Side-chain swaps in a minibinder against a Pseudomonas TIGR03757 protein

The starting design was a 65-residue helical minibinder, modelled against a TIGR03757 family integrating conjugative element protein from Pseudomonas. No binding was measured; every structure and outcome here is a computed prediction.

Target sequence: MLPSRTYCFRSKRSLLGFLGLVMAAQITLAHAETWVITDRNHPVQTSAHVRLILLDEQERLETKLSEGLPANQQQAITIMQQRLKSADAQRLQRDLALAQQNLVDAWSIGVTKVPAVVVDRTFVVYGEPNVLAAEQRIAQWRAAAHHQDEAGQGDIP

Starting design: MKEKILELLKKGESKKAAKIFLKGIKNSKKSKKTKILLIALAETIETKSNEQLFFIILFRFLFSQ

Folding the sequences together gives this model.
Amino acid sequence: MLPSRTYCFRSKRSLLGFLGLVMAAQITLAHAETWVITDRNHPVQTSAHVRLILLDEQERLETKLSEGLPANQQQAITIMQQRLKSADAQRLQRDLALAQQNLVDAWSIGVTKVPAVVVDRTFVVYGEPNVLAAEQRIAQWRAAAHHQDEAGQGDIP
Amino acid sequence: MKEKILELLKKGESKKAAKIFLKGIKNSKKSKKTKILLIALAETIETKSNEQLFFIILFRFLFSQ
């Protein structure tokens, strides 16, 4: 727990191990899966039940790596090459890989604006910084769609 | 142009993408610090294997356009 930064993320492909935890929180997870895709310039009210994806996290980490470089380009390149060998840079590489995975996931949804609240990787509300309000609007939209379709479809649980 | 670089990166040809990037970056008006970071990474790819980090940072650089 204490040494783990993203405890729930450590079992990405080990979803079977997650099933034990999911069974303890299954009533909560029976609700929709919610991602908040945004950046630090567009704050969103979040809670523990959402996955927060910050699109500017990679840029922030790169900026930290580039701080304090001299104006002379050759000297700056030499200093950067030394930084890239440091233990600090190796740790940042892991953080950058995680930030990039979040970018890939956001791109796979097809998000075009921020802030975006995404439910079940399918339904998107843009420009709503209140996650609960966005979730409510999606739920209302889904309920109206199911009501219209029930009359002959029979594909609703 | 970013299309050629992205095509090479999709094929996994990071060293070729780095060479094209190095030829084009000197004329760019993008952030000097970002250019230096990418130049240092591109030169490390040719002498040392830092391909993953170069891809990660170059992708954001091109995507943010």
């Amino acid at each position: 727990m204490l040494p783990s930064r993203t405890y729930c993320f450590r079992s990405k492909r080990s979803l079977l191990g997650f099933l034990g935890l999911v069974m303890a929180a299954q009533i909560t997870l029976a609700h929709a899966e919610t991602w908040v895709i945004t950046d630090r310039n567009h704050p969103v009210q979040t809670s523990a039940h959402v996955r927060l994806i910050l699109l500017d996290e990679q840029e922030r980490l790169e900026t930290k790596l580039s701080e304090g470089l001299p104006a002379n380009q050759q000297q700056a390149i030499t200093i950067m090459q030394q930084r890239l060998k440091s233990a600090d840079a190796q740790r940042l590489q892991r953080d950058l890989a995680l930030a990039q995975q979040n970018l890939v996931d956001a791109w796979s949804i097809g998000v075009t604006k921020v802030p975006a609240v995404v439910v079940d990787r399918t339904f998107v509300v843009y420009g709503e910084p209140n996650v609960l309000a966005a979730e409510q609007r999606i739920a209302q939209w889904r309920a109206a769609a199911h009501h219209q379709d029930e009359a002959g479809q029979g594909d609703i649980p | 142009m970013k299309e050629k670089i992205l095509e090479l990166l999709k094929k996994g040809e990071s060293k070729k993408a780095a060479k094209i990037f190095l030829k084009g970056i000197k004329n760019s008006k993008k952030s000097k610090k970002t250019k230096i970071l990418l130049i240092a990474l591109a030169e490390t790819i040719e002498t040392k294997s830092n391909e993953q980090l170069f891809f990660i940072i170059l992708f954001r650089f091109l995507f943010s356009q």

The binder lay against a largely helical face of the target. Its third helix set Ile36, Leu37, Ala40 and Leu41 along a stretch including target Leu65, Ile77, Met80 and Leu84. Its fourth helix reached target Gln93, Leu96 and Trp107, and binder Arg60 formed salt bridges with target Glu59 and Glu62. Each round was built on the baseline, the best design up to that point.

Round 1 swapped isoleucine 36 to phenylalanine. The isoleucine had rested on target Ala76 and Ile77. The variant was a poorer predicted binder and was dropped. It had no reliable placement on the target, perhaps because a rigid ring fitted badly where a compact aliphatic group had been.

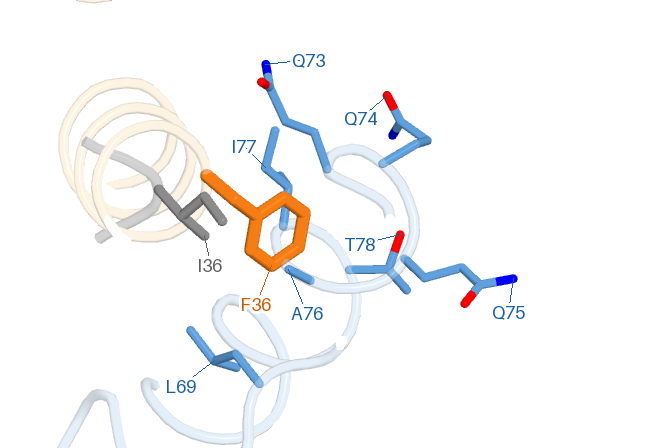
Overlay of isoleucine 36 to phenylalanine near target Ala76 and Ile77, with the old side chain gray, the new one orange and target residues blue. Dashes in these pictures mark polar contacts in a single prediction; some don't hold up in repeat predictions, and the text doesn't count them.

Round 2 changed leucine 22 to isoleucine, isoleucine 45 to alanine, glutamine 52 to glutamate and phenylalanine 63 to asparagine. Leu22 and Ile45 had made no lasting target contact, Gln52 had grazed target Gln93, and Phe63 had leaned on target Trp107. The set was expected to hurt and was discarded. No dependable complex emerged. Losing the aromatic contact may have mattered, but so may any of the other swaps.

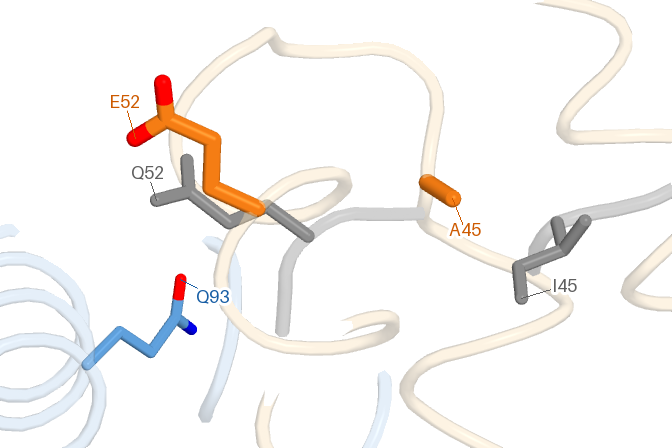
Glutamine 52 to glutamate and isoleucine 45 to alanine, with target Gln93.

Round 3 tried leucine 53 to methionine in the fourth helix, where the leucine had lain against target Gln93. This gave a better predicted binder, which became the baseline. Met53 kept Gln93 and also reached target Leu65, Leu84 and Leu96. Binder Ser49 and Gln52 engaged Gln93 too, the latter by a hydrogen bond, although binder Arg60 lost its salt bridge to target Glu59. The longer, flexible side chain probably reached into a leucine-lined hollow that the branched one filled less well.

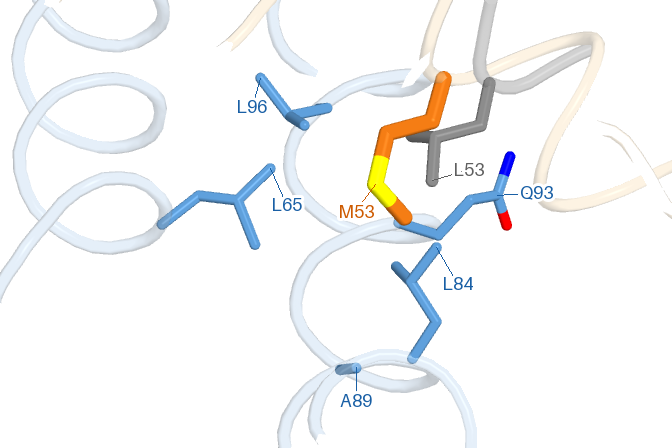
Leucine 53 to methionine among target Leu65, Leu84, Gln93 and Leu96.

In round 4 the swap was leucine 37 to arginine. The leucine had sat against target Glu62, Leu65 and Ser66. Predicted binding became much poorer, and the leucine stayed. The model could not settle on a complex. Although target Glu62 offered an opposite charge, the site apparently needed nonpolar packing more.

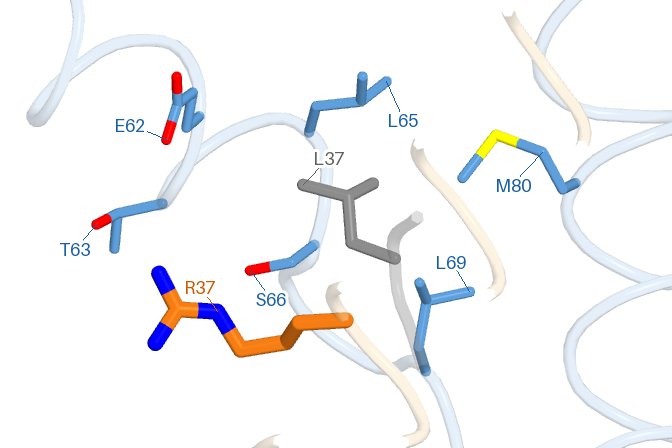
Overlay of leucine 37 to arginine near target Glu62, Leu65 and Ser66.

Round 5 took alanine 40 to leucine. The alanine's methyl group had touched target Ala76, Ile77 and Met80. The swap was expected to hurt badly and was not kept. With no trustworthy placement to inspect, the likely explanation was crowding: the third helix ran close to the target here, leaving little room for a larger group.

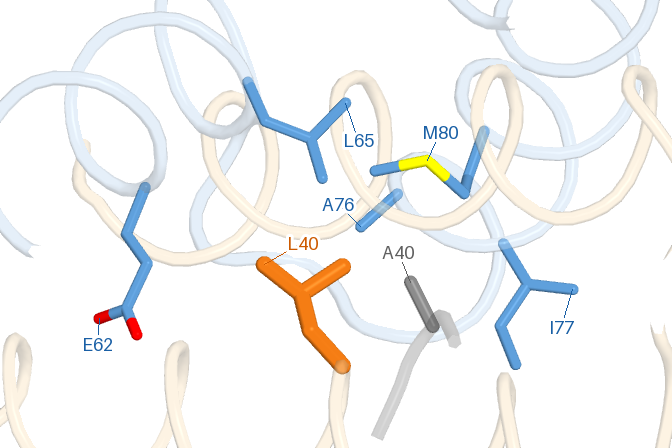
Overlay of alanine 40 to leucine near target Ala76, Ile77 and Met80.

Round 6 swapped isoleucine 56 to valine. Ile56 had contacted target Gln58, Leu96, Ala97 and Gln100, with a backbone hydrogen bond to Gln58. The result was a far poorer predicted binder, so the baseline stood. Its position on the target was uncertain. Valine has the same backbone groups but is a carbon shorter, suggesting that the full reach of isoleucine helped seat the helix.

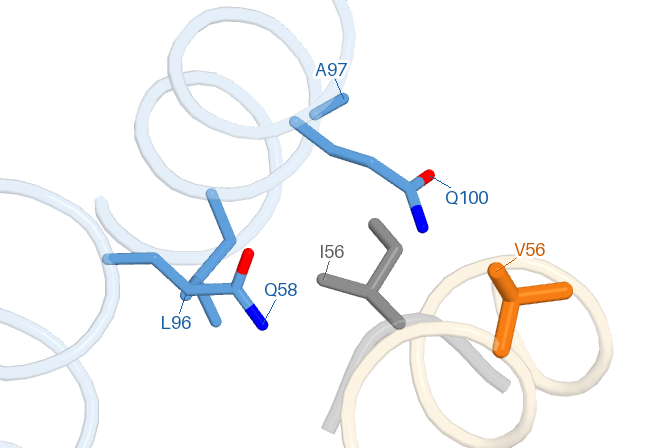
Overlay of isoleucine 56 to valine near target Gln58, Leu96, Ala97 and Gln100.

Round 7 combined lysine 26 to glutamate, lysine 30 to phenylalanine, phenylalanine 55 to asparagine and serine 64 to leucine. Of the old residues, only Phe55 had touched the target, brushing Gln100. The combination was expected to help greatly, and the whole set entered the baseline. Glu26 skimmed target Gln73 and Leu64 skimmed target Leu103, while Phe30 and Asn55 made no persistent contact. Such light touches did not explain the gain, and no single swap could be credited.

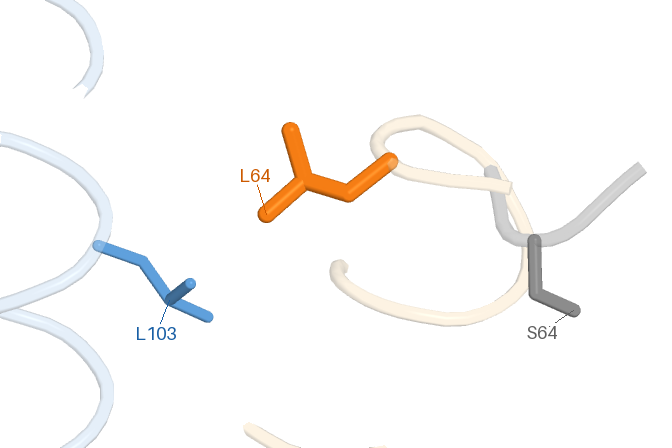
Overlay of serine 64 to leucine beside target Leu103.

Round 8 changed glutamine 52 to tryptophan. The glutamine had lain against target Gln93 and hydrogen-bonded to it. This variant was a much poorer predicted binder and was set aside. Trp52 still touched Gln93, but the hydrogen bond was gone, and binder Ile56 lost target Ala97. The bulky ring probably cost a polar pairing and disturbed the neighbouring turn of helix.

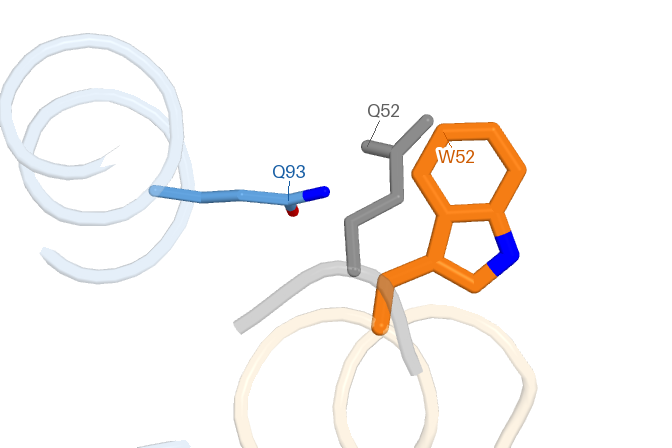
Glutamine 52 to tryptophan beside target Gln93.

Round 9 tried leucine 37 to aspartate, with the leucine now resting on target Glu62, Leu65 and Met80. A large loss of binding was predicted, and the swap was rejected. No convincing complex formed. Aspartate could have been repelled by Glu62, but since arginine had also fared badly, the shared problem was more likely a charge replacing a hydrophobic contact.

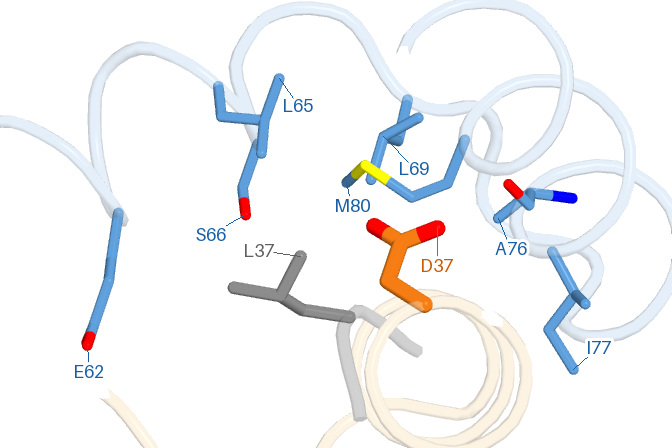
Overlay of leucine 37 to aspartate near target Glu62, Leu65 and Met80.

Round 10 brought glutamate 26 to leucine, leucine 41 to lysine, asparagine 50 to aspartate and arginine 60 to glutamine. Glu26 had grazed target Gln73; Leu41 had pressed on target Leu84, which Asn50 brushed; and Arg60 had touched target Gln58 and Glu59 and formed a salt bridge with Glu62. Together the swaps were expected to hurt severely, and none was kept. The binder had no secure placement. Removing the salt bridge and putting charges beside Leu84 were both plausible, inseparable causes.

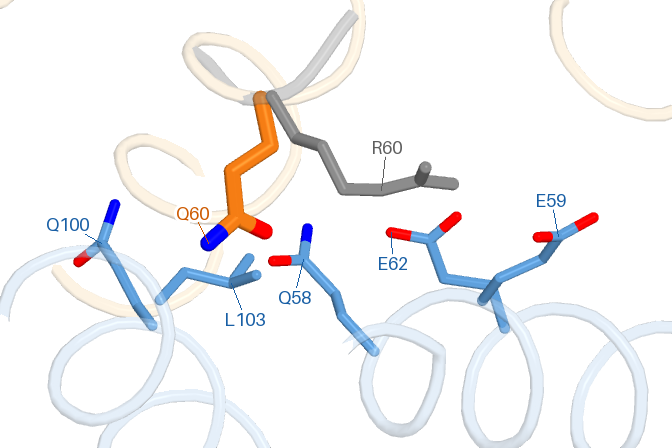
Overlay of arginine 60 to glutamine near target Gln58, Glu59 and Glu62.

Round 11 swapped methionine 53 to glutamine. The methionine had nestled among target Leu84, Leu92, Gln93 and Leu96. The design became a far poorer predicted binder, so methionine remained. Gln53 hydrogen-bonded to the backbone of Gln93 but left the leucines. Despite new contacts elsewhere, binder Gln52 lost Gln93 and binder Ile56 lost its hydrogen bond to target Gln58. Glutamine is about as long as methionine, so the hollow seemed to need nonpolar character as well as reach.

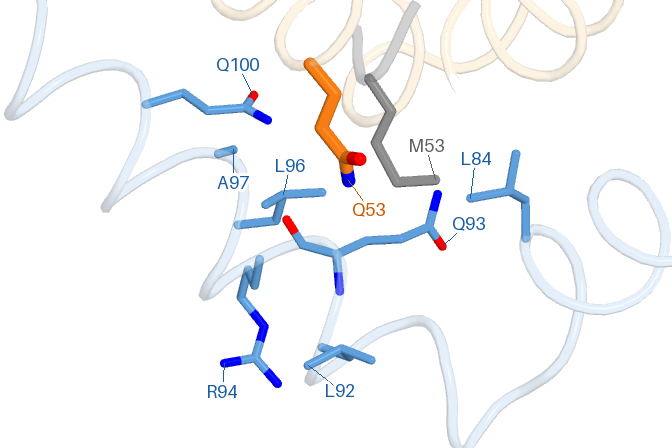
Methionine 53 to glutamine among target Leu84, Leu92, Gln93 and Leu96.

Round 12 took isoleucine 57 to leucine, where the isoleucine had met target Glu62 and Leu96. The swap was expected to hurt and was left behind. Leu57 kept both partners, but the backbone hydrogen bond from binder Ile56 to target Gln58 disappeared. Moving the side-chain branch may have nudged the helix out of position.

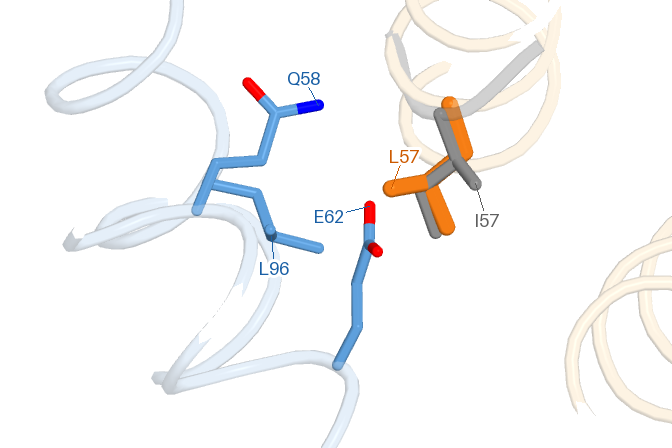
Isoleucine 57 to leucine near target Gln58, Glu62 and Leu96.

Round 13 combined glutamate 26 to lysine, glutamate 46 to lysine, methionine 53 to leucine and leucine 64 to serine. Glu26 and Leu64 had lightly touched target Gln73 and Leu103, Glu46 had no regular partner, and Met53 had occupied its hollow. This was a poorer predicted binder, and the baseline held. Leu53 kept target Leu84, Gln93 and Leu96 but missed Leu92, and the other new residues stayed off the target. Contacts along the third helix shifted, with binder Lys32 losing a hydrogen bond to the backbone of target Ala71. The loss agreed with round 3, though position 53 was not isolated here.

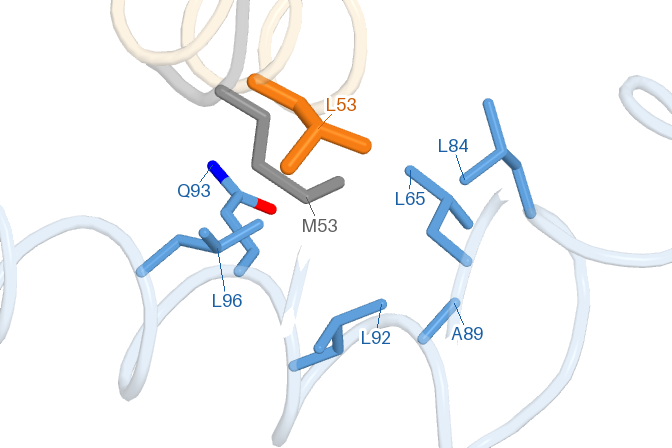
Methionine 53 to leucine among target Leu84, Leu92, Gln93 and Leu96.

Round 14 changed leucine 37 to phenylalanine, alanine 40 to leucine, leucine 41 to valine and phenylalanine 61 to glutamine. Leu37 had contacted target Glu62, Leu65 and Met80; Ala40, target Met80; and Leu41, target Leu84. Phe61 had skimmed target Glu62. The set was expected to hurt considerably and was dropped. Its placement was unreliable. Leucine at 40 had been damaging alone and might have sufficed, so little could be learned about the rest.

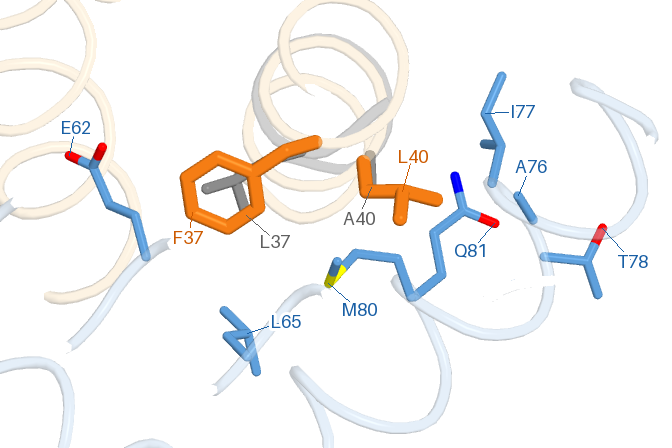
Overlay of leucine 37 to phenylalanine and alanine 40 to leucine near target Leu65, Ile77 and Met80.

Round 15 tried isoleucine 36 to proline, threonine 44 to isoleucine, methionine 53 to leucine and leucine 64 to arginine. Ile36 had lain on target Ala76 and Ile77, Thr44 on target Gln81, and Met53 among the target leucines, while Leu64 had grazed target Leu103. A much poorer predicted binder resulted and was discarded. No credible complex was found. Proline lacks the backbone hydrogen that a helix relies on, making it a suspect, though the other swaps may have contributed.

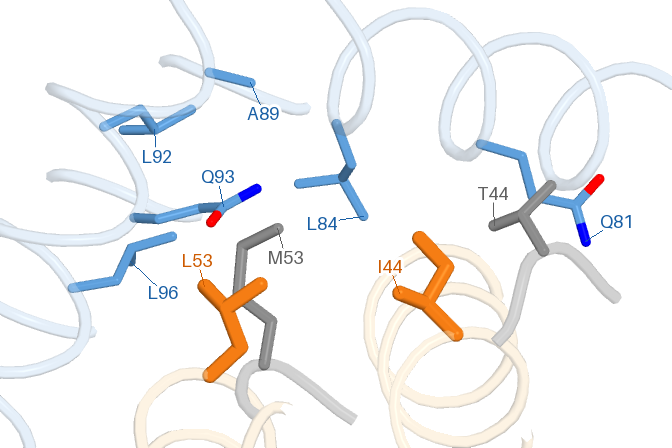
Overlay of methionine 53 to leucine and threonine 44 to isoleucine near target Gln81, Leu84 and Leu96.

Round 16 swapped leucine 41 to valine on its own. The leucine had pressed on target Leu84. The change was expected to help and was carried into the baseline. Val41 kept Leu84, binder Thr44 moved from target Gln81 to Leu84 and Lys85, and binder Ile36 gained target Gln73. The shorter hydrophobic group perhaps let the end of the helix and the following loop settle closer.

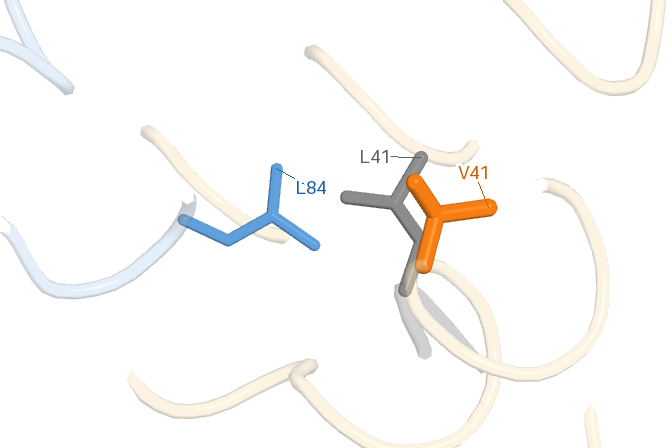
Leucine 41 to valine beside target Leu84.

Round 17 brought isoleucine 36 to valine, isoleucine 39 to tryptophan, serine 49 to arginine and leucine 64 to lysine. Ile36 had touched target Gln73, Ala76 and Ile77; Ile39, target Ile77; and Ser49, target Gln93. Leu64 had brushed target Leu103. The variant was a far poorer predicted binder and was not adopted. Val36 moved to target Leu69 and Ala71, Trp39 met target Gln73, and Lys64 lay free. Arg49 touched target Gln90 and Gln93 and hydrogen-bonded to the backbone of Leu84. Binder Leu37 lost target Met80 and binder Val41 lost target Leu84, suggesting that the swaps jointly displaced the third helix.

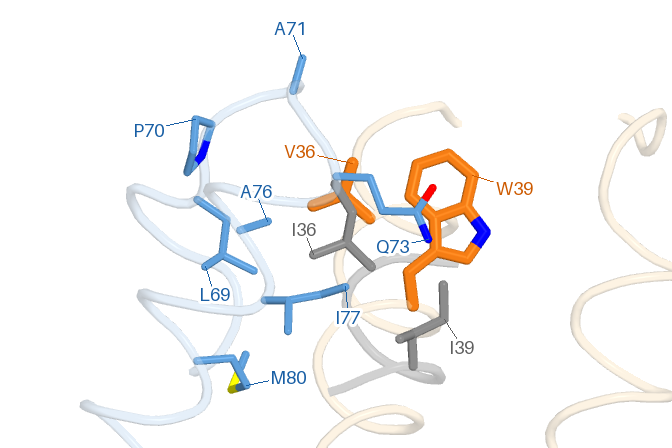
Isoleucine 36 to valine and isoleucine 39 to tryptophan near target Leu69, Ala71, Gln73 and Ile77.

The best design overall came from round 16, carrying Met53, Val41 and the round 7 set of Glu26, Phe30, Asn55 and Leu64. It was a far better predicted binder than the start, with a confidently modelled interface.

Final design: MKEKILELLKKGESKKAAKIFLKGIENSKFSKKTKILLIAVAETIETKSNEQMFNIILFRFLFLQ

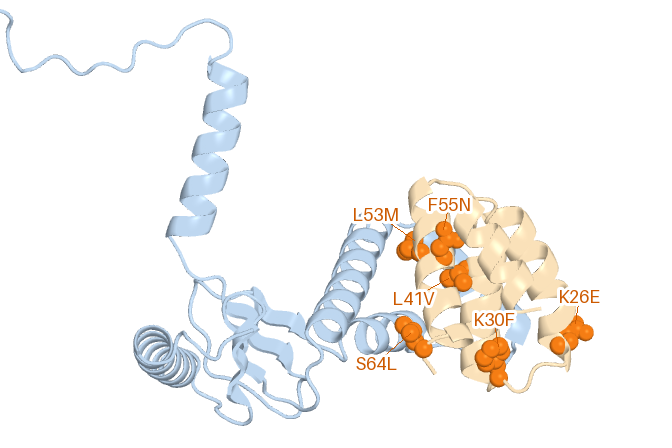
The whole final complex, with the target pale blue, the binder pale orange and side chains that differ from the start as orange spheres.

For this target, the predictions favor closely fitted nonpolar side chains. On the binder's third helix, that means isoleucine at 36 against target Ala76 and Ile77, leucine at 37 and a small alanine at 40 against target Met80, and valine at 41 against target Leu84. On the fourth, it means methionine at 53 among target Leu84, Leu92 and Leu96, with isoleucines at 56 and 57 beside Leu96.

Around this core, the predictions favor glutamine at binder 52, hydrogen-bonded to target Gln93. The best model also paired binder Arg60 with target Glu62 and binder Glu46 with target Lys85, though neither was tested alone. They argue against charge at 37, extra bulk at 36, 40 or 52, a polar group at 53, and even conservative swaps such as valine at 56 or leucine at 57.